The target was Gar1, a component of the H/ACA RNA-protein complex, from an unclassified Methanoregula.

Target sequence: MNMVGRAISTFGKRTLIIRCDAAQLPGLYTDVLDRTMKPVGKIVDIFGNVKAPLATVICRDRCTIRPDEKLFSKGQAGAGRERRVYRKRA

Starting minibinder sequence: MSKEEFIRKLLESILRELEKMGNSAESAIKFVKLLLKELKKDPEDILKNVPSMFEIIAMLIKDALNQ

Structure prediction before any mutation:
């Protein structure tokens, strides 16, 4: 798992703002995990200074992430492969 | 004046000033608009994090002014 950033704060029930590393920016719709490999949500926006970027994460459920918690993306098998076998639209 | 109403008016005032700054403030404008949207949707939850709200706003303004 790769570190994607650190939580700054939540705003509302499901909006989490994180600080990212400019050298390793996550892509849009990157799945975000906590340090116990639990799904947190998806990145929907990247903004701020190019040297100190921020990302908006929309959490799957009410967000309980605390400030300064490390957040991760899947980059290796460990939490099981996420497969894009189908885009479920039905 | 309620806390929600006070914060909303303050954010709206900040937004108006940011829009005068143009492109250098795009990220700050985007974030304040997000806050206003969330404040309308979930006022109790967003008001729990007012200090962090303004810490991020200040960071984005500082970045915009240093361009």

All structures and effects on binding described here came from computation, not from experiment.

Round 1 changed the binder from I to S at position 46 and L to W at position 60, and ranked far lower than the starting design. Both sites lay in helix 3. Binder I46 had packed against target F11, whereas serine only grazed target G12. W60 kept the leucine's contact with target L54 and added F47, but binder D45 lost its salt bridge to target R62. Removing nonpolar cover from F11 was a plausible cost, though the bulky tryptophan could have contributed.

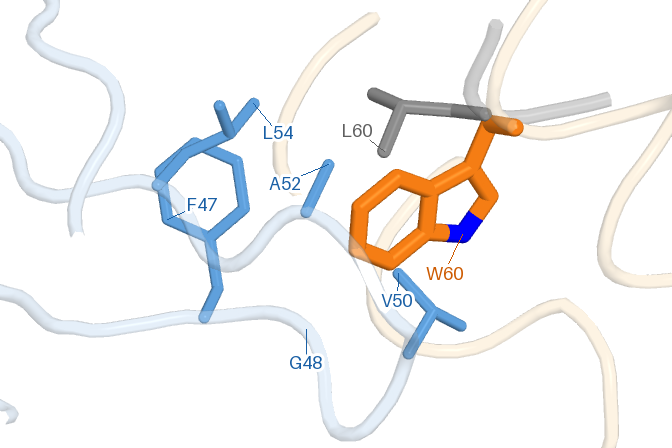
L to W at position 60, with the old side chain gray, the new one orange, and target residues including F47 and L54 blue. Each close-up shows one of several predicted models, with close polar atoms joined by dashes; a bond that most other predictions lack is treated as absent in the text.

Round 2 combined D to N at position 42, I to L at position 46, M to P at position 53 and I to L at position 56. It came out far behind in the prediction. The variant could not be placed reliably on the target, so its contacts were unknown. Previously, binder D42 had paired with target K13, and the other three residues had all touched target F11. Proline, lacking a backbone NH, may have disrupted helix 3.

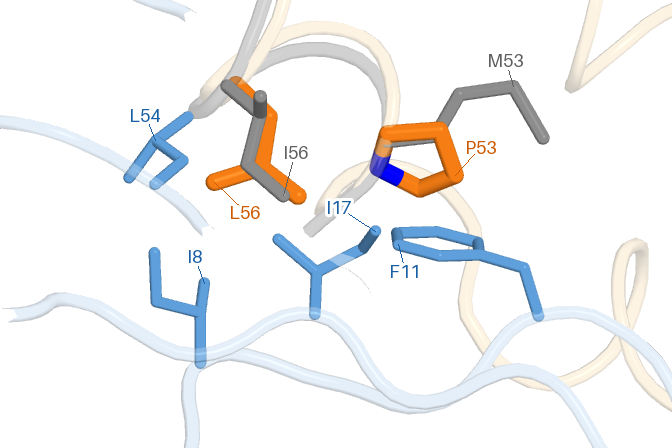
I to L at position 56 and M to P at position 53, overlaid on the earlier pose beside target I8, F11, I17 and L54.

Round 3, S to P at position 24 and K to R at position 30, ranked higher and became the incumbent. In helix 2, R30 preserved the lysine's salt bridge to target D45 and exchanged packing on target F47 for a hydrogen bond to the backbone of target I46. Arginine's broad guanidinium group can serve a carboxylate and a carbonyl together, which may have helped. Position 24, in a loop, had no lasting target contact either way.

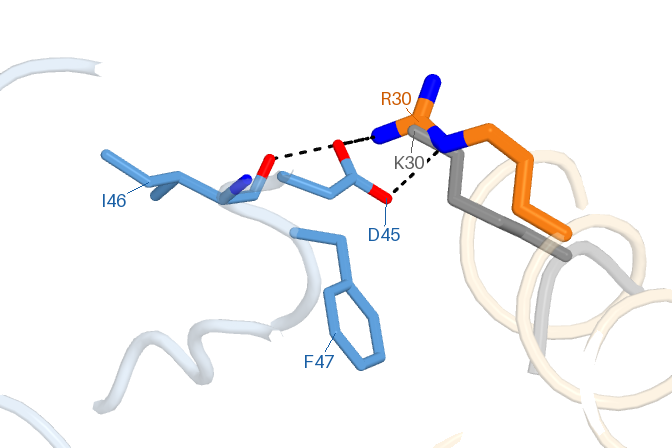
K to R at position 30, with target D45, I46 and F47.

Round 4 brought F to V at position 31, L to S at position 34, E to W at position 38 and D to E at position 45, and ranked far lower than the incumbent. No dependable pose emerged. Binder F31 had rested against target F11, I17 and F47, while binder L34 and E38 had engaged target T15. Shrinking two nonpolar residues and enlarging a polar one probably spoiled the fit of helix 2.

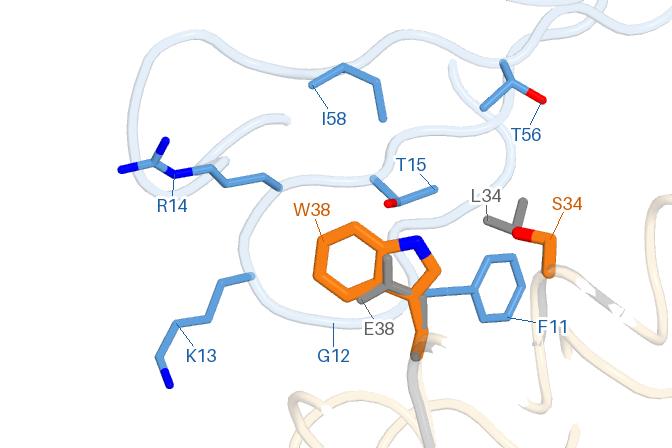
E to W at position 38 and L to S at position 34, overlaid on the earlier pose near target F11, T15 and T56.

With D to E at position 45, S to V at position 52 and L to K at position 65, round 5 came out ahead in the prediction, and all three helix 3 edits were kept. Binder E45 retained the packing on target G12 and K13 and the salt bridge to R62. V52 touched target S9 as well as F11, which the serine had already reached, perhaps giving a snugger fit. Position 65 stayed out of the interface.

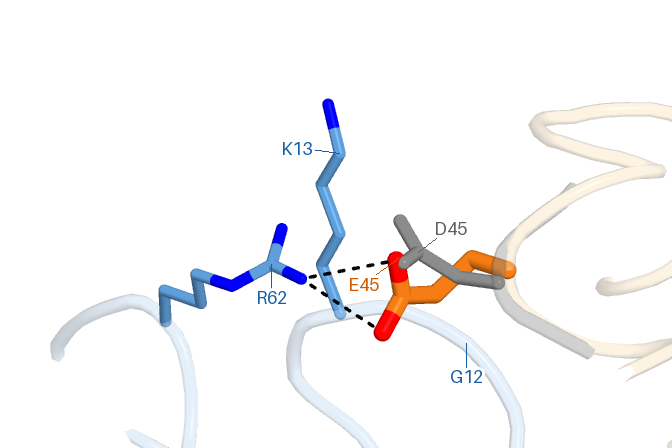
D to E at position 45, with target G12, K13 and R62.

Round 6 tried R to F at position 30 and L to M at position 34, and the design ranked lower. F30 lay against target D45, F47 and R87 but could supply neither the arginine's salt bridge nor its hydrogen bond. M34 only brushed target T15 and I17, where leucine had packed on T15. Leaving the target's carboxylate beside a nonpolar ring seemed a likely penalty.

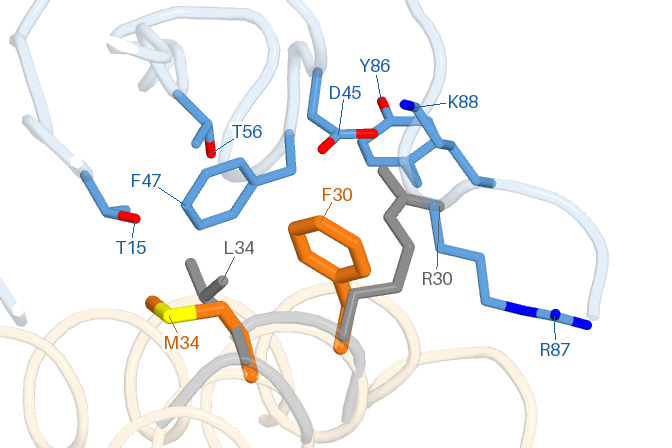
R to F at position 30 and L to M at position 34, with target T15, D45, F47 and R87.

Round 7 made the edits E to Q at position 4, D to E at position 42, I to V at position 46 and M to E at position 59. It ranked higher and took over as the incumbent. In helix 3, E59 replaced packing on target L54 with a salt bridge to target R19. In the loop, E42 gave up the salt bridge to target K13, instead hydrogen bonding to its backbone and packing on G12 and K13. Binder V46 still covered target F11, and position 4 in helix 1 remained uninvolved. Binder E45 also gained a backbone hydrogen bond with target G12, and binder N49 a hydrogen bond to target S9. The new charge pair was an appealing explanation, but it was not tested alone.

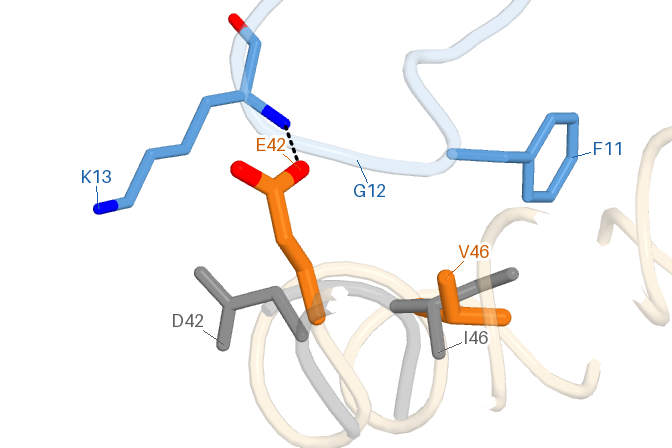
D to E at position 42 and I to V at position 46, with target F11, G12 and K13.

Round 8, with R to H at position 30, E to L at position 59 and L to I at position 60, came out far behind in the prediction. H30 hydrogen bonded to target D45 and leaned on F47, but histidine is shorter than arginine and mostly neutral. L59 scarcely reached target R19, while I60 kept target F47 and added L54. The lost salt bridges probably outweighed the extra packing.

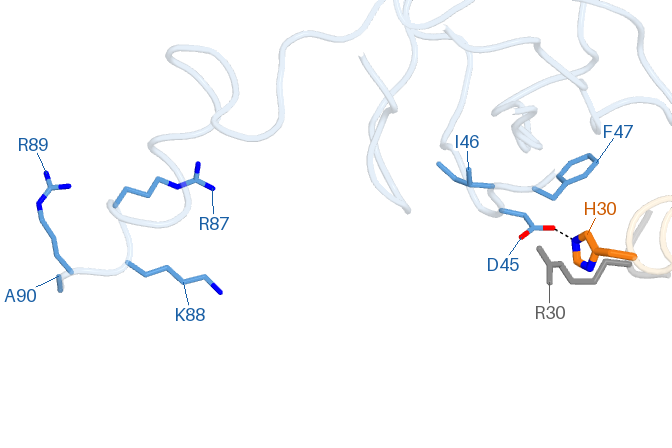
R to H at position 30, with target D45, I46 and F47.

Round 9 introduced I to V at position 7, P to S at position 24, E to S at position 26 and V to A at position 52. It ranked about level with the incumbent, which stayed. The first three positions had no stable target contact before or after. A52 only skimmed target S9 and F11, while binder I56 picked up target I17. Neither P24 nor V52 appeared essential in this setting.

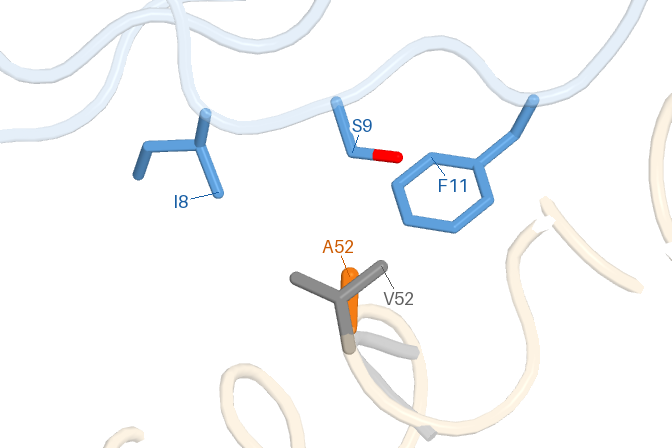
V to A at position 52, with target I8, S9 and F11.

In round 10, S to V at position 27 and E to I at position 38 left the design ranking far lower. Both helix 2 sites kept their packing, V27 on target F47 and I38 on target F11 and T15. However, their respective hydrogen bonds to the target G48 backbone and to T15 disappeared, and binder R30, F31 and L34 also lost contacts. The polar side chains may have held the helix in register, a job that hydrocarbon could not do.

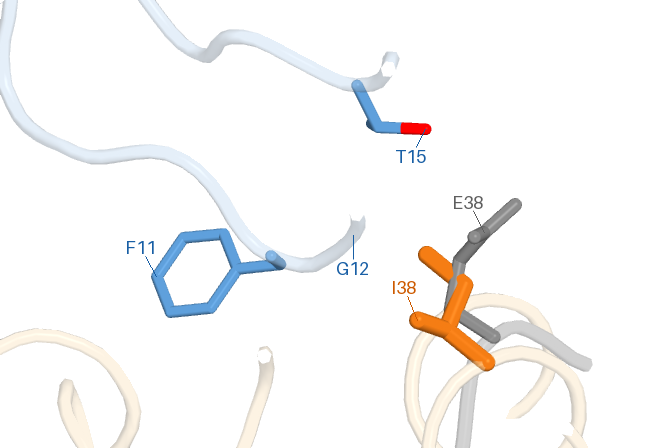
E to I at position 38, with target F11, G12 and T15.

Round 11 paired E to D at position 26 with E to H at position 42, came out roughly even in the prediction, and was not kept. Position 26 still had no steady partner. H42 packed on target G12 and K13 as glutamate had, but without the hydrogen bond to the K13 backbone, suggesting that this bond was dispensable.

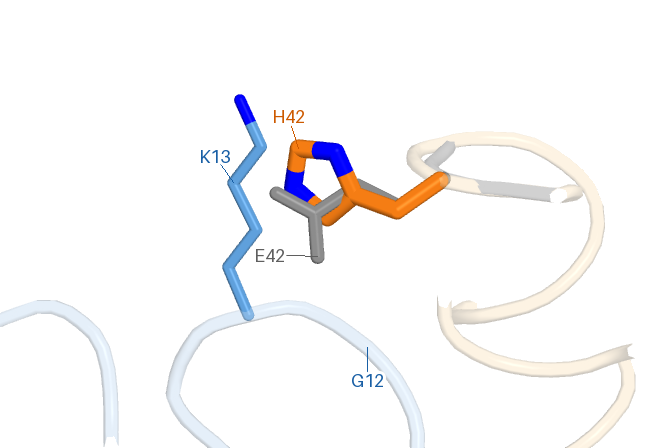
E to H at position 42, with target G12 and K13.

After E to L at position 26 and V to M at position 52 in round 12, the ranking was essentially unchanged and the incumbent stood. L26 stayed off the target. The longer M52 reached target I8 in addition to S9 and F11, with no evident benefit. As in round 9, the backbone bond between binder E45 and target G12 vanished at no apparent cost.

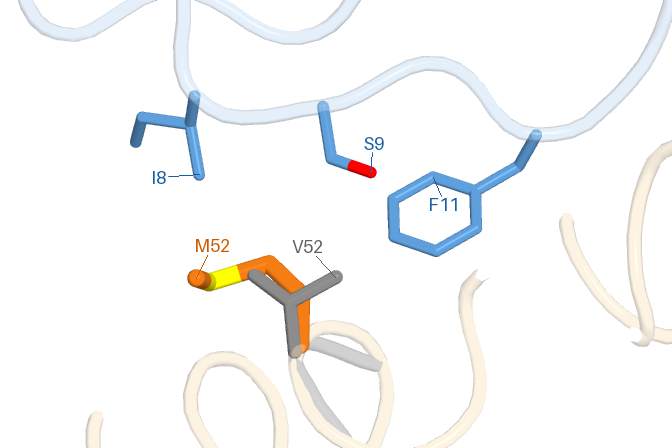
V to M at position 52, with target I8, S9 and F11.

Round 13 carried L to I at position 34, L to M at position 35, V to L at position 52 and E to Q at position 59, and ranked far lower. I34 left target T15 and only grazed T56. M35 stayed on target F11, whereas L52 lost F11 and kept only S9. Neutral Q59 no longer engaged target R19. The missing charge pair and thinner packing could both have mattered.

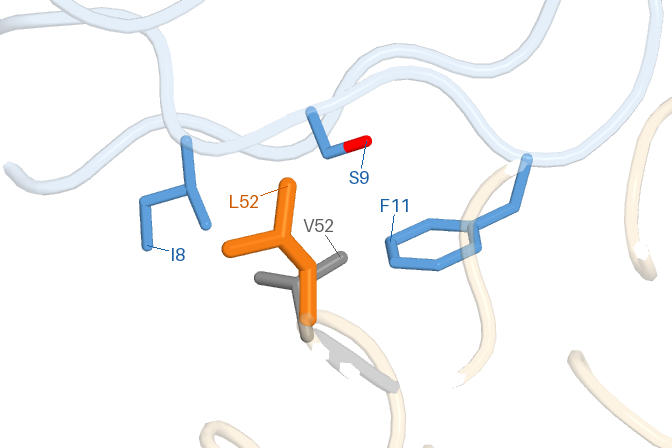
V to L at position 52, with target I8, S9 and F11.

Round 14 tested E to M at position 42, I to K at position 56 and E to A at position 59. The variant came out far behind in the prediction. It adopted a different pose, with M42 against target N49 and A52 instead of G12 and K13. K56 bonded to target D45 and T56 and packed on F47, whereas isoleucine had sat on I8 and F11. A59 had no partner. Putting a charge into a nonpolar patch while losing the bridge to target R19 may have destabilized the original arrangement.

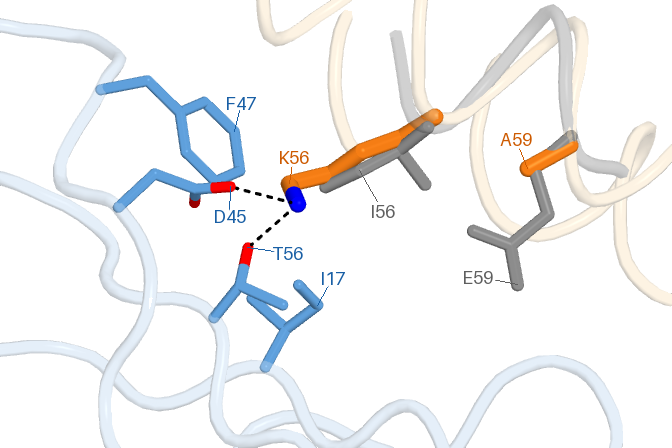
I to K at position 56 and E to A at position 59, with the old binder overlaid on the new pose near target I17, D45, F47 and T56.

Round 15 comprised E to S at position 26, L to M at position 35, E to H at position 42 and P to G at position 51. It ranked about the same and was set aside. M35 maintained the packing on target F11, H42 that on target G12 and K13, and positions 26 and 51 remained free of the target. Losses elsewhere, including a hydrogen bond from binder N49 to target T10, seemed tolerable.

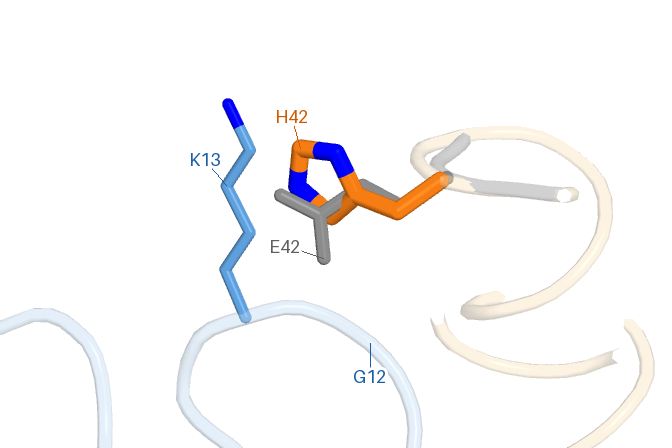
E to H at position 42, beside target G12 and K13.

Round 16 applied R to Y at position 30, L to F at position 35, E to Q at position 59 and L to V at position 60, and ranked far lower. Y30 packed on target D45 and F47 and hydrogen bonded to T56, but the salt bridge was gone, as was the one from position 59 to target R19. F35 still met target F11, though binder V46 no longer did. V60 lost target F47 and hardly reached L54. As in round 8, the missing charges offered a likely but unisolated cause.

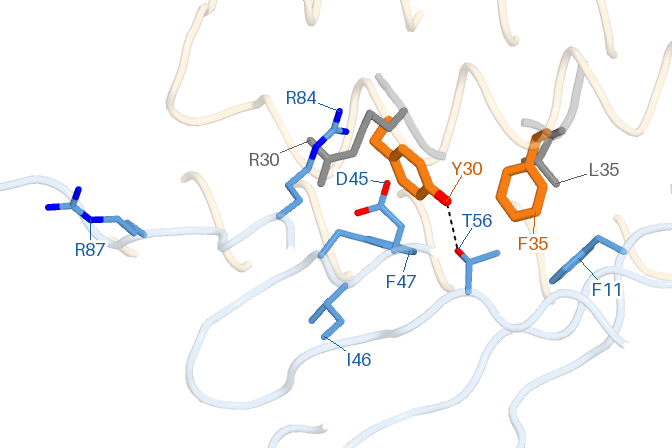
R to Y at position 30 and L to F at position 35, with target F11, D45, F47 and T56.

The best design was the round 7 incumbent, carrying the edits of rounds 3, 5 and 7. It ranked far higher than the start, with a confidently predicted interface.

Final sequence: MSKQEFIRKLLESILRELEKMGNPAESAIRFVKLLLKELKKEPEEVLKNVPVMFEIIAELIKDAKNQ

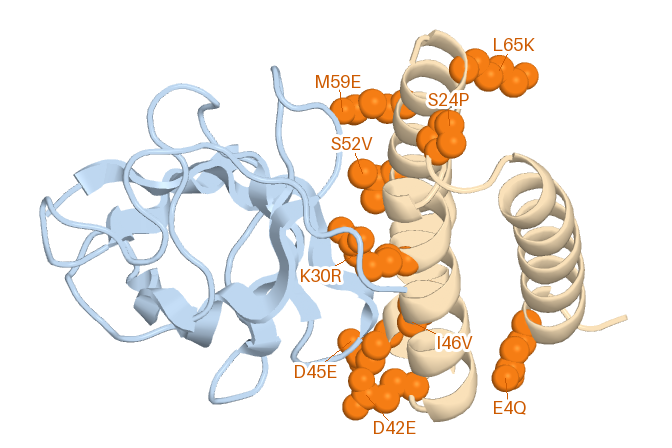
The final complex, with the target pale blue, the binder pale orange, and side chains that differ from the start as orange spheres.

The predictions favored a nonpolar center, with binder F31, L35, V46, M53 and I56 around target F11, L34 on target T15 and L60 on target F47. Around it they favored complementary charges: arginine at binder position 30 for target D45, glutamate at 59 for target R19, and an acidic residue at 45 for target R62. Hydrogen bonding side chains were preferred at binder positions 27 and 38, facing the target G48 backbone and T15. Because edits always came in groups, these individual roles remained inferences.

Binder position 26 varied freely, 42 accepted histidine, and 52 accepted alanine or methionine. The predictions disfavored designs that removed the charges at 30 or 59, made 27 and 38 nonpolar, or put polar residues or proline into the patch covering target F11.